# A nanobody against a HicB family antitoxin

The target was a type II toxin-antitoxin system HicB family antitoxin from Candidatus Shapirobacteria.

Target sequence: METKVLNYHIIITPEKLNGKTVYNAYSPTLGVADWGKTAELAISNVKEAIECHLESLNKNKEPIPVEEVSDFMIAYTSVSLTSKHTPDFI

Starting nanobody, numbered sequentially along the chain: QVQLVESGGRLVQTGGSLRLSCAASGDTSGVFIRGWFRQAPGKEREFVAAIILSSGRTYYADSVAGRFTISRDNAKNTVALQMNSLKPEDTAIYYCAAGARTSRGRADTYWGQGTQVTVSS

Predicted structure:
């Protein structure tokens, strides 16, 4: 029996739930998400959710989506907006 | 598009029990979480309970923990809320909810029409 290590990018988004901030952790490659009271807990919970999802795919003999390290880059850019009226920022 | 239909809301006495059900239909492929919210007259909608569909992990609002139980039947695409030890404060319209990610990765929430639960003293 051989263990494979798979790496997935996780997007963390703060949300409000009953007036309290919680954190959503989401794998865009797998479409799996979970929550946590902290970002750290959200990551731990989504790891479990991912493991369950992958086990199900494997048991059903479905392909396992994988990521390559170079598939994701995060960049930051600034733009200027000039307008006569205050835009509706959402 | 996901359509959600709640059922099971009715009048019960304090201390009683009630089971709500929620059926989902349409394209549910992106749904990762199902849950229940409630809204009492004059109050904002509040979170009650949720279940993560891949892992089965459950979450509860403090006000219902130990009294309510969320469960799922993935084969029937249904979620249930077992409500025990009901109090007048539990009176509200209960909404089934589903959280999904779109192909662009944005989170969307889908809502049912609601089912009225009334707990008499």
């Amino acid at each position: 029996m051989e263990t494979k290590v798979l790496n997935y990018h996780i997007i963390i988004t703060p949300e409000k739930l009953n007036g309290k901030t919680v954190y959503n952790a989401y794998s865009p490659t797998l479409g799996v998400a979970d929550w946590g009271k902290t970002a750290e807990l959200a990551i731990s919970n989504v790891k479990e959710a991912i493991e369950c999802h992958l086990e199900s795919l494997n048991k059903n003999k479905e392909p396992i989506p994988v990521e390559e390290v170079s598939d994701f880059m995060i960049a930051y850019t600034s733009v200027s907006l000039t307008s006569k009226h205050t835009p509706d920022f959402i | 598009q996901v359509q959600l239909v709640e059922s099971g809301g009715r009048l019960v006495q304090t201390g009683g029990s009630l089971r709500l059900s929620c059926a989902a239909s349409g394209d549910t492929s992106g749904v990762f979480i199902r849950g229940w919210f409630r809204q009492a007259p004059g109050k904002e909608r509040e979170f009650v309970a949720a279940i993560i569909l891949s892992s089965g992990r459950t979450y509860y609002a403090d006000s219902v923990a130990g009294r309510f139980t969320i469960s799922r039947d993935n084969a029937k695409n249904t979620v249930a809320l077992q409500m025990n030890s009901l109090k007048p404060e539990d009176t509200a319209i209960y909404y089934c909810a589903a959280g999904a990610r779109t192909s662009r990765g944005r989170a969307d929430t889908y809502w049912g029409q609601g089912t009225q639960v009334t707990v008499s003293s």

All structures here were computer models, and all effects on binding were predicted from them rather than measured.

## CDR1 and CDR2

We began with a pair of substitutions, I33R and S55G. The binder's Ile33 had rested on target Trp35, and its Ser55 on target Ala49. Predicted affinity rose, and this design became the reference, our best so far.

Arg33 stayed on the tryptophan while adding a salt bridge to target Glu15 and a hydrogen bond to target Asn24; Gly55 had no lasting partner. Arginine plausibly suited the spot because its stem could cover a ring while its charged tip reached polar groups. But the pose also shifted, and this step alone could not divide the credit.

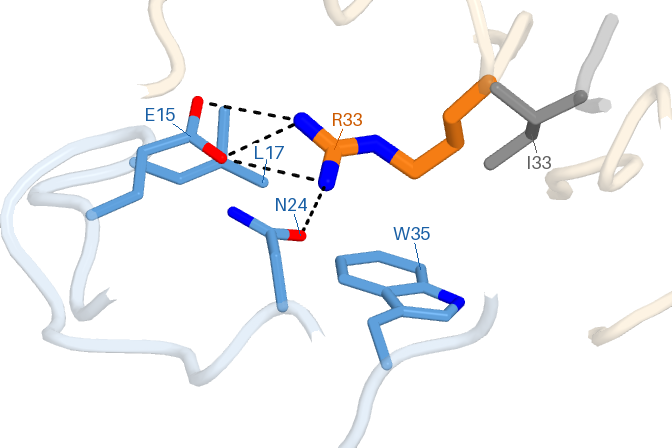
I33R beside target Glu15, Leu17, Asn24 and Trp35, with the old side chain gray, the new one orange and the target's residues blue. Here and below, any dashes link polar atoms that lie close in one sampled model; some don't hold up in repeat predictions, and the text doesn't count them.

Next came S54A, at a binder serine that was now hydrogen-bonded to the backbone of target Ala33. The modelled interaction got weaker. Alanine leaned on target Val32 but could not make that bond, and the binder's Arg57 lost its salt bridge to target Asp34. In this pose, the hydroxyl apparently helped hold the loop in place.

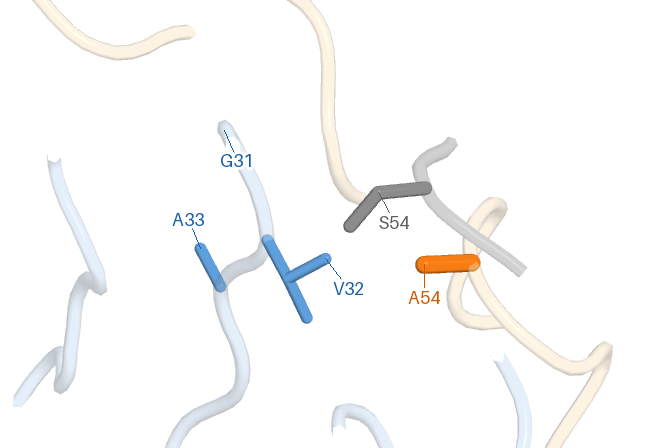
S54A with target Gly31, Val32 and Ala33.

Step three combined A50L and R106V. The binder's Ala50 had only grazed target Trp35, and its Arg106 had brushed target Thr13 and Ile90. The calculation strongly disfavored the pair, and the model could not settle on a binding position. Leucine may have crowded the tryptophan, but such faint contacts explained little.

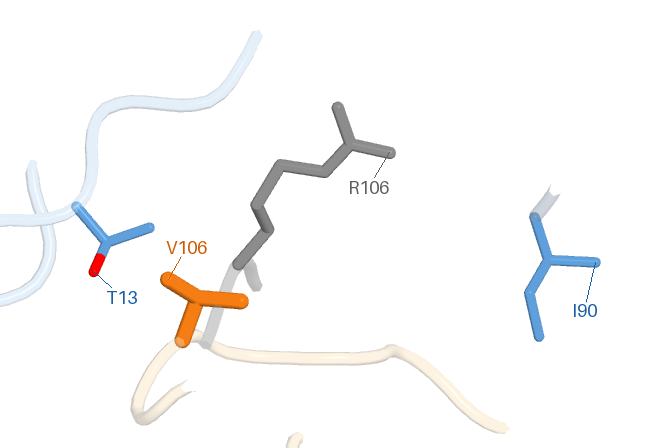
R106V with target Thr13 and Ile90.

We then tried I52N with R101K. The binder's Ile52 had lain against target Asp34 and Trp35, and its Arg101 against target Tyr26. Predicted affinity stayed about level, so we kept the reference. Asn52 hydrogen-bonded to Asp34 and Lys101 touched target Gly31, but the pose moved and the binder's Arg33 lost its salt bridge to target Glu15. Gains and losses may simply have cancelled.

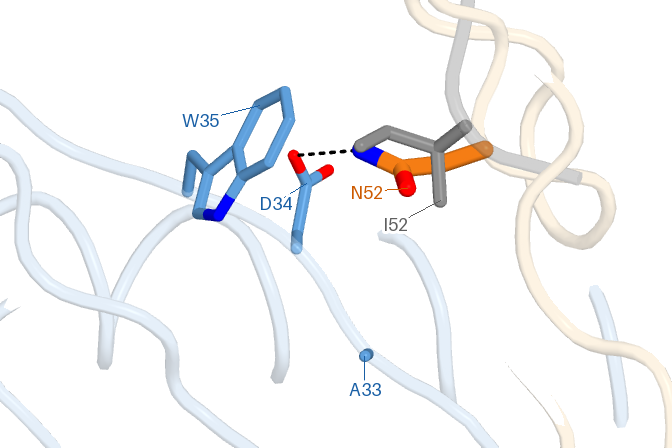
I52N with target Ala33, Asp34 and Trp35.

## CDR3

Step five brought G99T, R101N and G105N. In the binder, Gly99 had had no regular partner, Arg101 had sat on target Tyr26, and Gly105 had just reached target Thr13. The calculation favored this combination, and it became the reference.

Thr99 still had no steady contact, Asn101 remained on Tyr26, and Asn105 met target Ile11. The pose shifted, bringing binder Ala50 onto target Trp35 and binder Phe47 back to target Leu17 and the Asn18 backbone, while binder Phe37 let go of that region. Replacing glycines may have steadied the loop, though no single substitution could claim the gain.

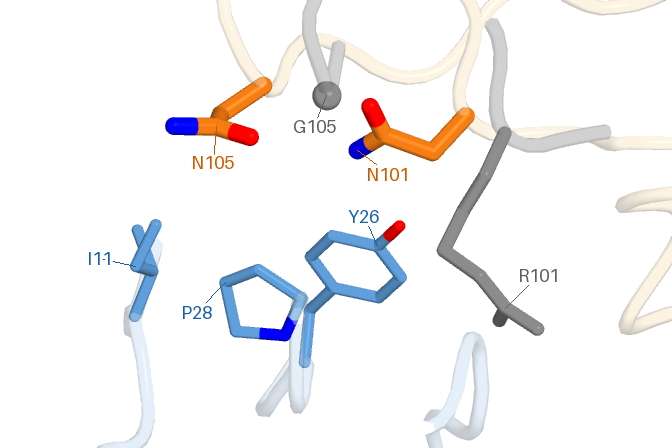
R101N and G105N with target Ile11, Tyr26 and Pro28, the old binder laid onto the new pose.

## The target's helix and neighboring strands

S54L came next. In the new pose, the binder's Ser54 sat against target Val32 and Ala49 and hydrogen-bonded to the backbone of Ala49 and His53. Predicted affinity fell sharply. Leucine touched Val32 and His53 but gave up Ala49 and the hydrogen bonds. It was probably too bulky to sit so close to the helix.

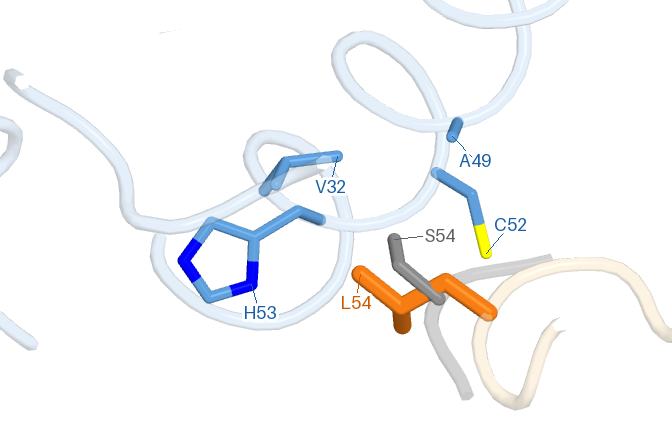
S54L with target Val32, Ala49, Cys52 and His53.

With R33I we put back the binder's original isoleucine, in place of the arginine that engaged target Glu15, Asn24 and Trp35. The modelled interaction weakened, and only the tryptophan contact survived. Because this substitution stood alone, it showed that arginine itself contributed, most likely through its salt bridge and hydrogen bond.

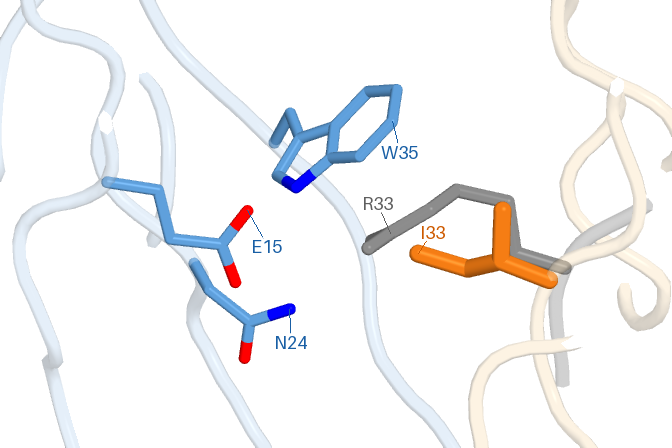
R33I with target Glu15, Asn24 and Trp35.

Step eight paired S54N with R57K. The binder's Ser54 had bridged target Val32 and the helix, while its Arg57 had formed salt bridges to target Asp34 and Glu48 and a hydrogen bond to Asn45. This variant was heavily disfavored by the calculation, and no reliable pose emerged. Lysine kept the charge but lacked arginine's broad, forked tip; asparagine added bulk beside the helix. Either could have been responsible.

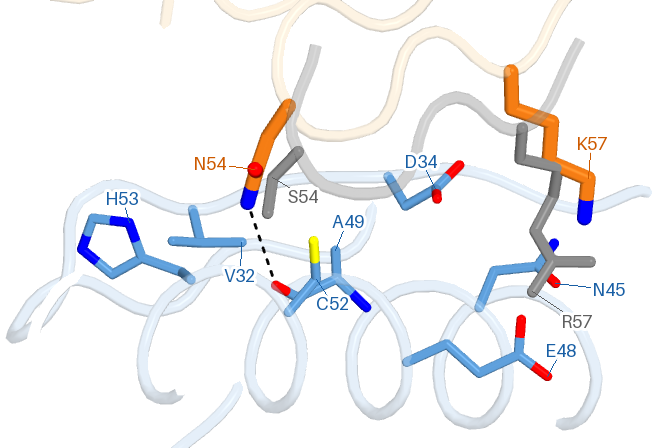
S54N and R57K with target Val32, Asp34, Asn45, Glu48, Ala49, Cys52 and His53.

We went on to S54G, R57K and Y59L together. Besides the same serine and arginine, this replaced binder Tyr59, which had covered target Trp35 and hydrogen-bonded to its backbone and to target Asp34. The modelled interaction became much weaker, with no trustworthy placement of the binder. So much of the polar network had changed at once that we could not single out a cause.

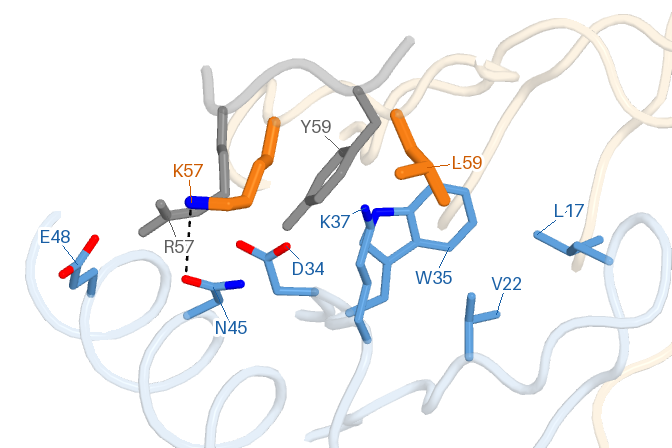
R57K and Y59L with target Leu17, Val22, Asp34, Trp35, Lys37, Asn45 and Glu48.

## Around target Ala33 and Trp35

Step ten joined F32W to Y59L. The binder's Phe32 had rested on target Ala33, and its Tyr59 on target Asp34 and Trp35. Predicted affinity fell.

Trp32 kept Ala33 and reached target Asn24, while Leu59 touched Trp35 without any hydrogen bonds. The binder also lost its hydrogen bonds from Arg33 to target Asn24 and from Ser54 to target Ala49. The extra ring surface seemingly did not make up for these polar losses.

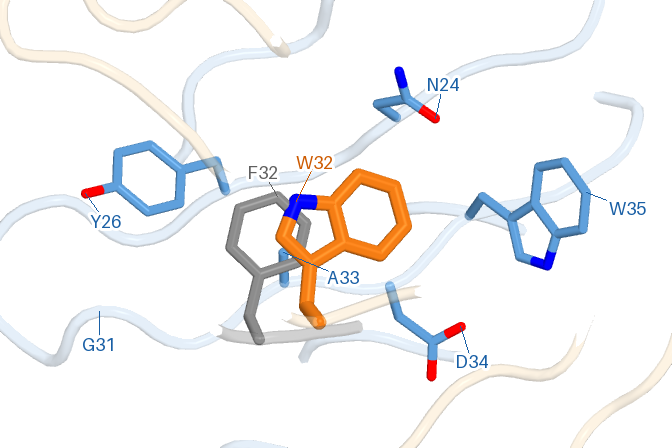
F32W with target Asn24, Tyr26, Gly31, Ala33, Asp34 and Trp35.

F32Y then added just a hydroxyl to the binder ring that lay on target Ala33. The calculation disfavored it by a wide margin and found no dependable pose. Perhaps the hydroxyl was awkward to accommodate, but we had no contacts to test that idea against.

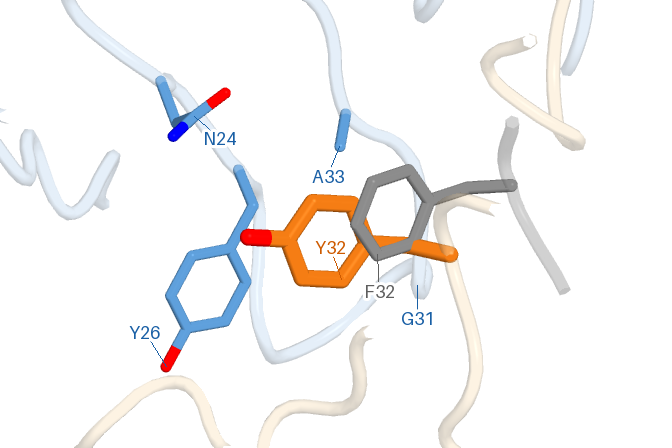
F32Y with target Asn24, Tyr26, Gly31 and Ala33.

In step twelve, F32Y was accompanied by R33H and G55A. The binder's Phe32 had touched target Ala33, its Arg33 had held target Glu15, Asn24 and Trp35, and its Gly55 had skimmed target Cys52. The modelled interaction got weaker, though less so than with F32Y alone.

Here Tyr32 did fit, against target Tyr26 and Ala33, so tyrosine was not simply excluded. Ala55 met target Ala49, and binder Arg57 lost its hydrogen bond to target Asn45. His33 kept only Trp35, much as isoleucine had, which probably accounted for some of the decline.

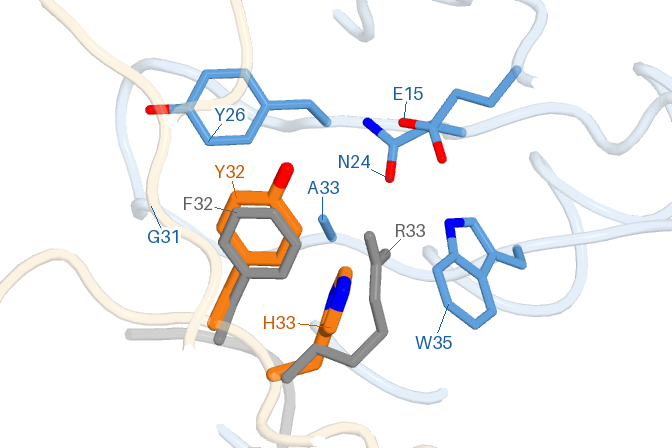
F32Y and R33H with target Glu15, Asn24, Tyr26, Gly31, Ala33 and Trp35.

## CDR2 and the surface around target Asp34

R57Q changed only the binder arginine that linked target Asp34, Asn45 and Glu48. Predicted affinity dropped steeply, and the binder could no longer be placed with confidence. Glutamine could offer hydrogen bonds but no positive charge, so the salt bridges had likely been anchoring the loop. Whether charge alone would suffice remained open, since lysine had appeared only alongside other substitutions.

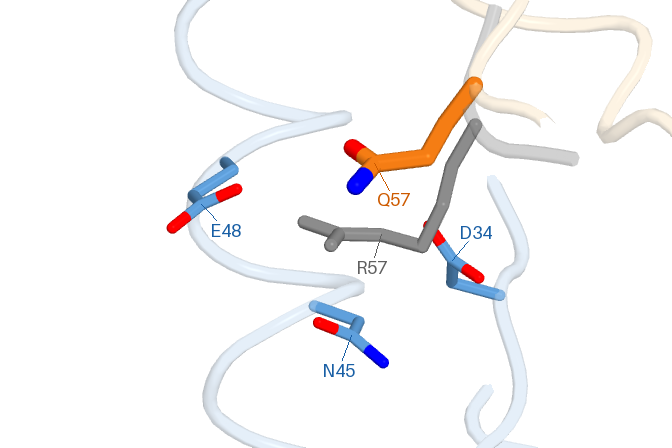
R57Q with target Asp34, Asn45 and Glu48.

Step fourteen combined I52N, S54D and R57K. The binder's Ile52 had pressed on target Asp34, its Ser54 on target Val32 and the helix, and its Arg57 on the acidic patch. The calculation strongly disfavored the set and gave no convincing complex. Aspartate may have been repelled by backbone carbonyls, although the loss of arginine could have been enough.

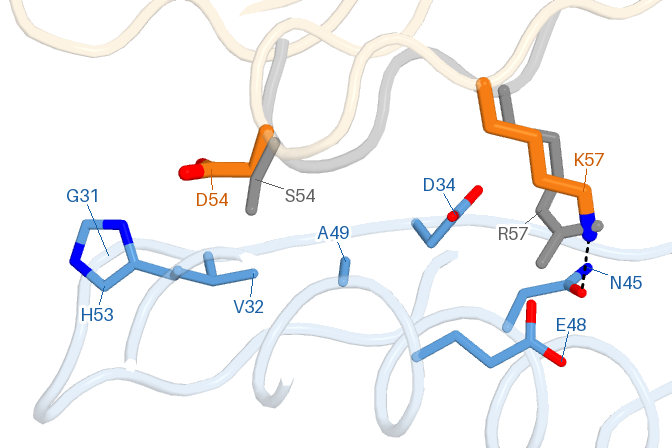
S54D and R57K with target Gly31, Val32, Asp34, Asn45, Glu48, Ala49 and His53.

Then we tried S54N with N101M, replacing the binder's serine at target Val32, Ala49 and His53 and its asparagine at target Tyr26. The modelled interaction was far weaker. Met101 still lay on Tyr26, but Asn54 retained only Val32, and binder Asp62 lost its salt bridge to target Lys20. As with leucine, a larger residue at 54 seemed to fit poorly, though methionine could have shared the blame.

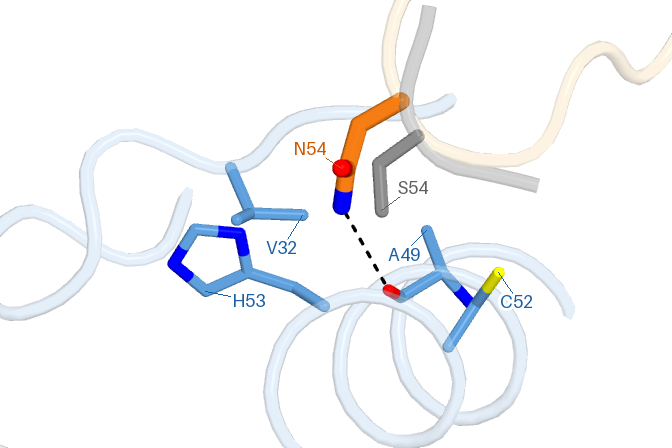
S54N with target Val32, Ala49, Cys52 and His53.

Step sixteen was S54A, the substitution from step two, now applied to a binder serine that touched target Val32 and Ala49 and bonded to the helix backbone. Predicted affinity rose, and we carried this design forward as the reference.

Alanine gave up the hydrogen bonds but stayed snug against Val32 and Ala49, and this time binder Arg57 kept its salt bridge to target Asp34. A methyl group plausibly suited that small nonpolar niche. The same substitution had thus gone opposite ways, probably because the pose had shifted in between.

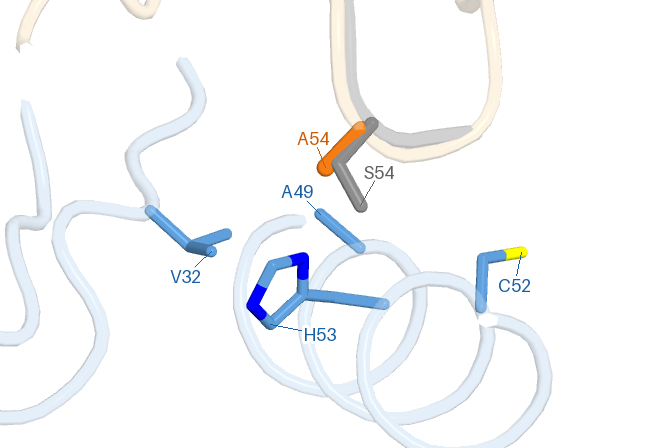
S54A with target Val32, Ala49, Cys52 and His53.

## The patch beside target Tyr26

F32R replaced the binder phenylalanine that now lay against target Tyr26 and Ala33. The calculation came out strongly against it. Arginine touched target Ala33 and Gly31 and hydrogen-bonded to the Gly31 backbone, but left Tyr26. The new bond apparently could not compensate for putting a charge where a nonpolar ring had been.

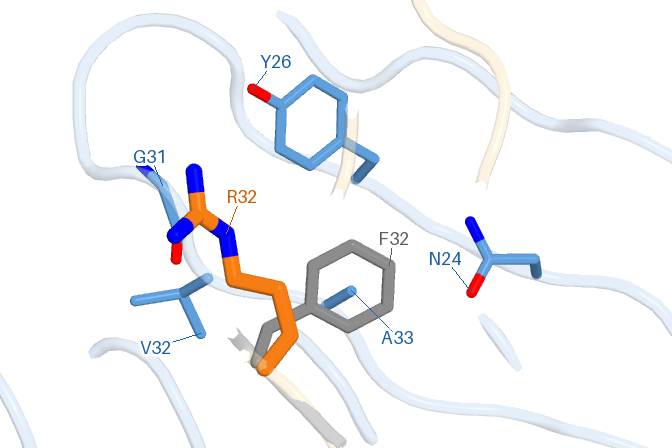
F32R with target Asn24, Tyr26, Gly31, Val32 and Ala33.

Step eighteen combined F32G, I52R and R57I. The binder's Phe32 had covered target Tyr26 and Ala33, its Ile52 had met target Asp34, and its Arg57 had engaged target Asp34, Asn45 and Glu48. Predicted affinity fell a long way, and the pose was left uncertain. An arginine at 52 evidently could not offset the combined loss of the ring and the original arginine.

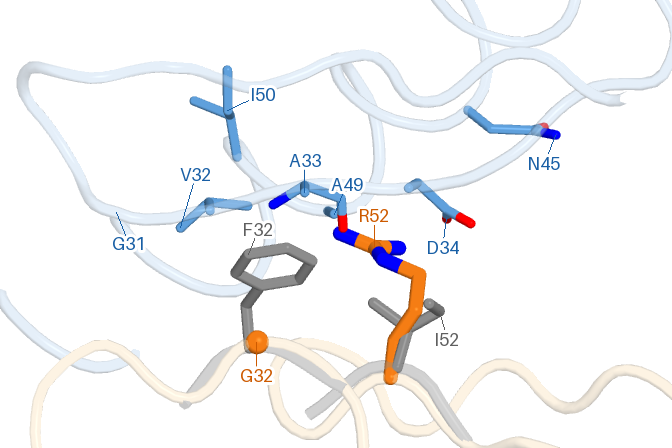
I52R and F32G with target Gly31, Val32, Ala33, Asp34, Asn45, Ala49 and Ile50, the variant laid onto the earlier design's pose.

## What the target asked of a binder

The best design came from step sixteen and carried I33R, S54A, S55G, G99T, R101N and G105N. Its predicted affinity was far above that of the start, although its modelled interface was only moderately certain.

Final sequence: QVQLVESGGRLVQTGGSLRLSCAASGDTSGVFRRGWFRQAPGKEREFVAAIILAGGRTYYADSVAGRFTISRDNAKNTVALQMNSLKPEDTAIYYCAATANTSRNRADTYWGQGTQVTVSS

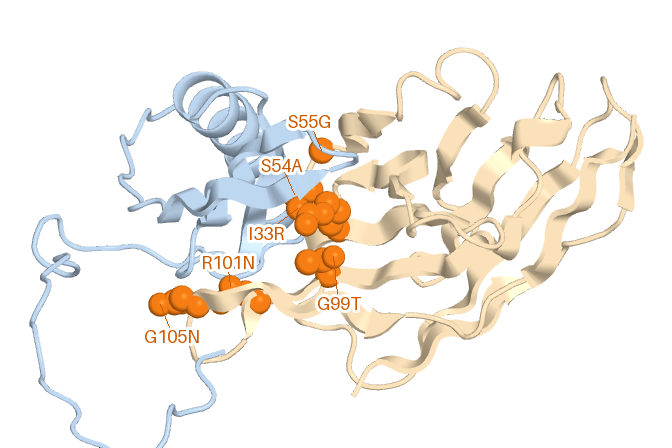
The whole final complex, with the target pale blue, the binder pale orange and the side chains that differ from the start as orange spheres.

The predictions favored arginine at two binder positions: 57, between target Asp34, Asn45 and Glu48, and 33, across target Glu15, Asn24 and Trp35. They favored phenylalanine at 32, against target Tyr26 and Ala33, and, in the final pose, a small alanine at 54, against target Val32 and Ala49.

Other support was less directly tested. Binder Phe47, Ala50 and Tyr59 surrounded target Trp35, with the tyrosine adding hydrogen bonds, while binder Ile52 met target Asp34 and binder Asp62 paired with target Lys20. In CDR3, Asn101 hydrogen-bonded to target Tyr26 and Asn105 touched target Ile11.

As for what to avoid, the calculation disfavored every variant that gave up binder Arg57, Arg33, Phe32 or Tyr59, or that put anything larger than serine at 54, though many of these carried several substitutions. Overall, it favored long, positive side chains at the target's acidic groups, rings on its exposed strands, and very little bulk against its helix.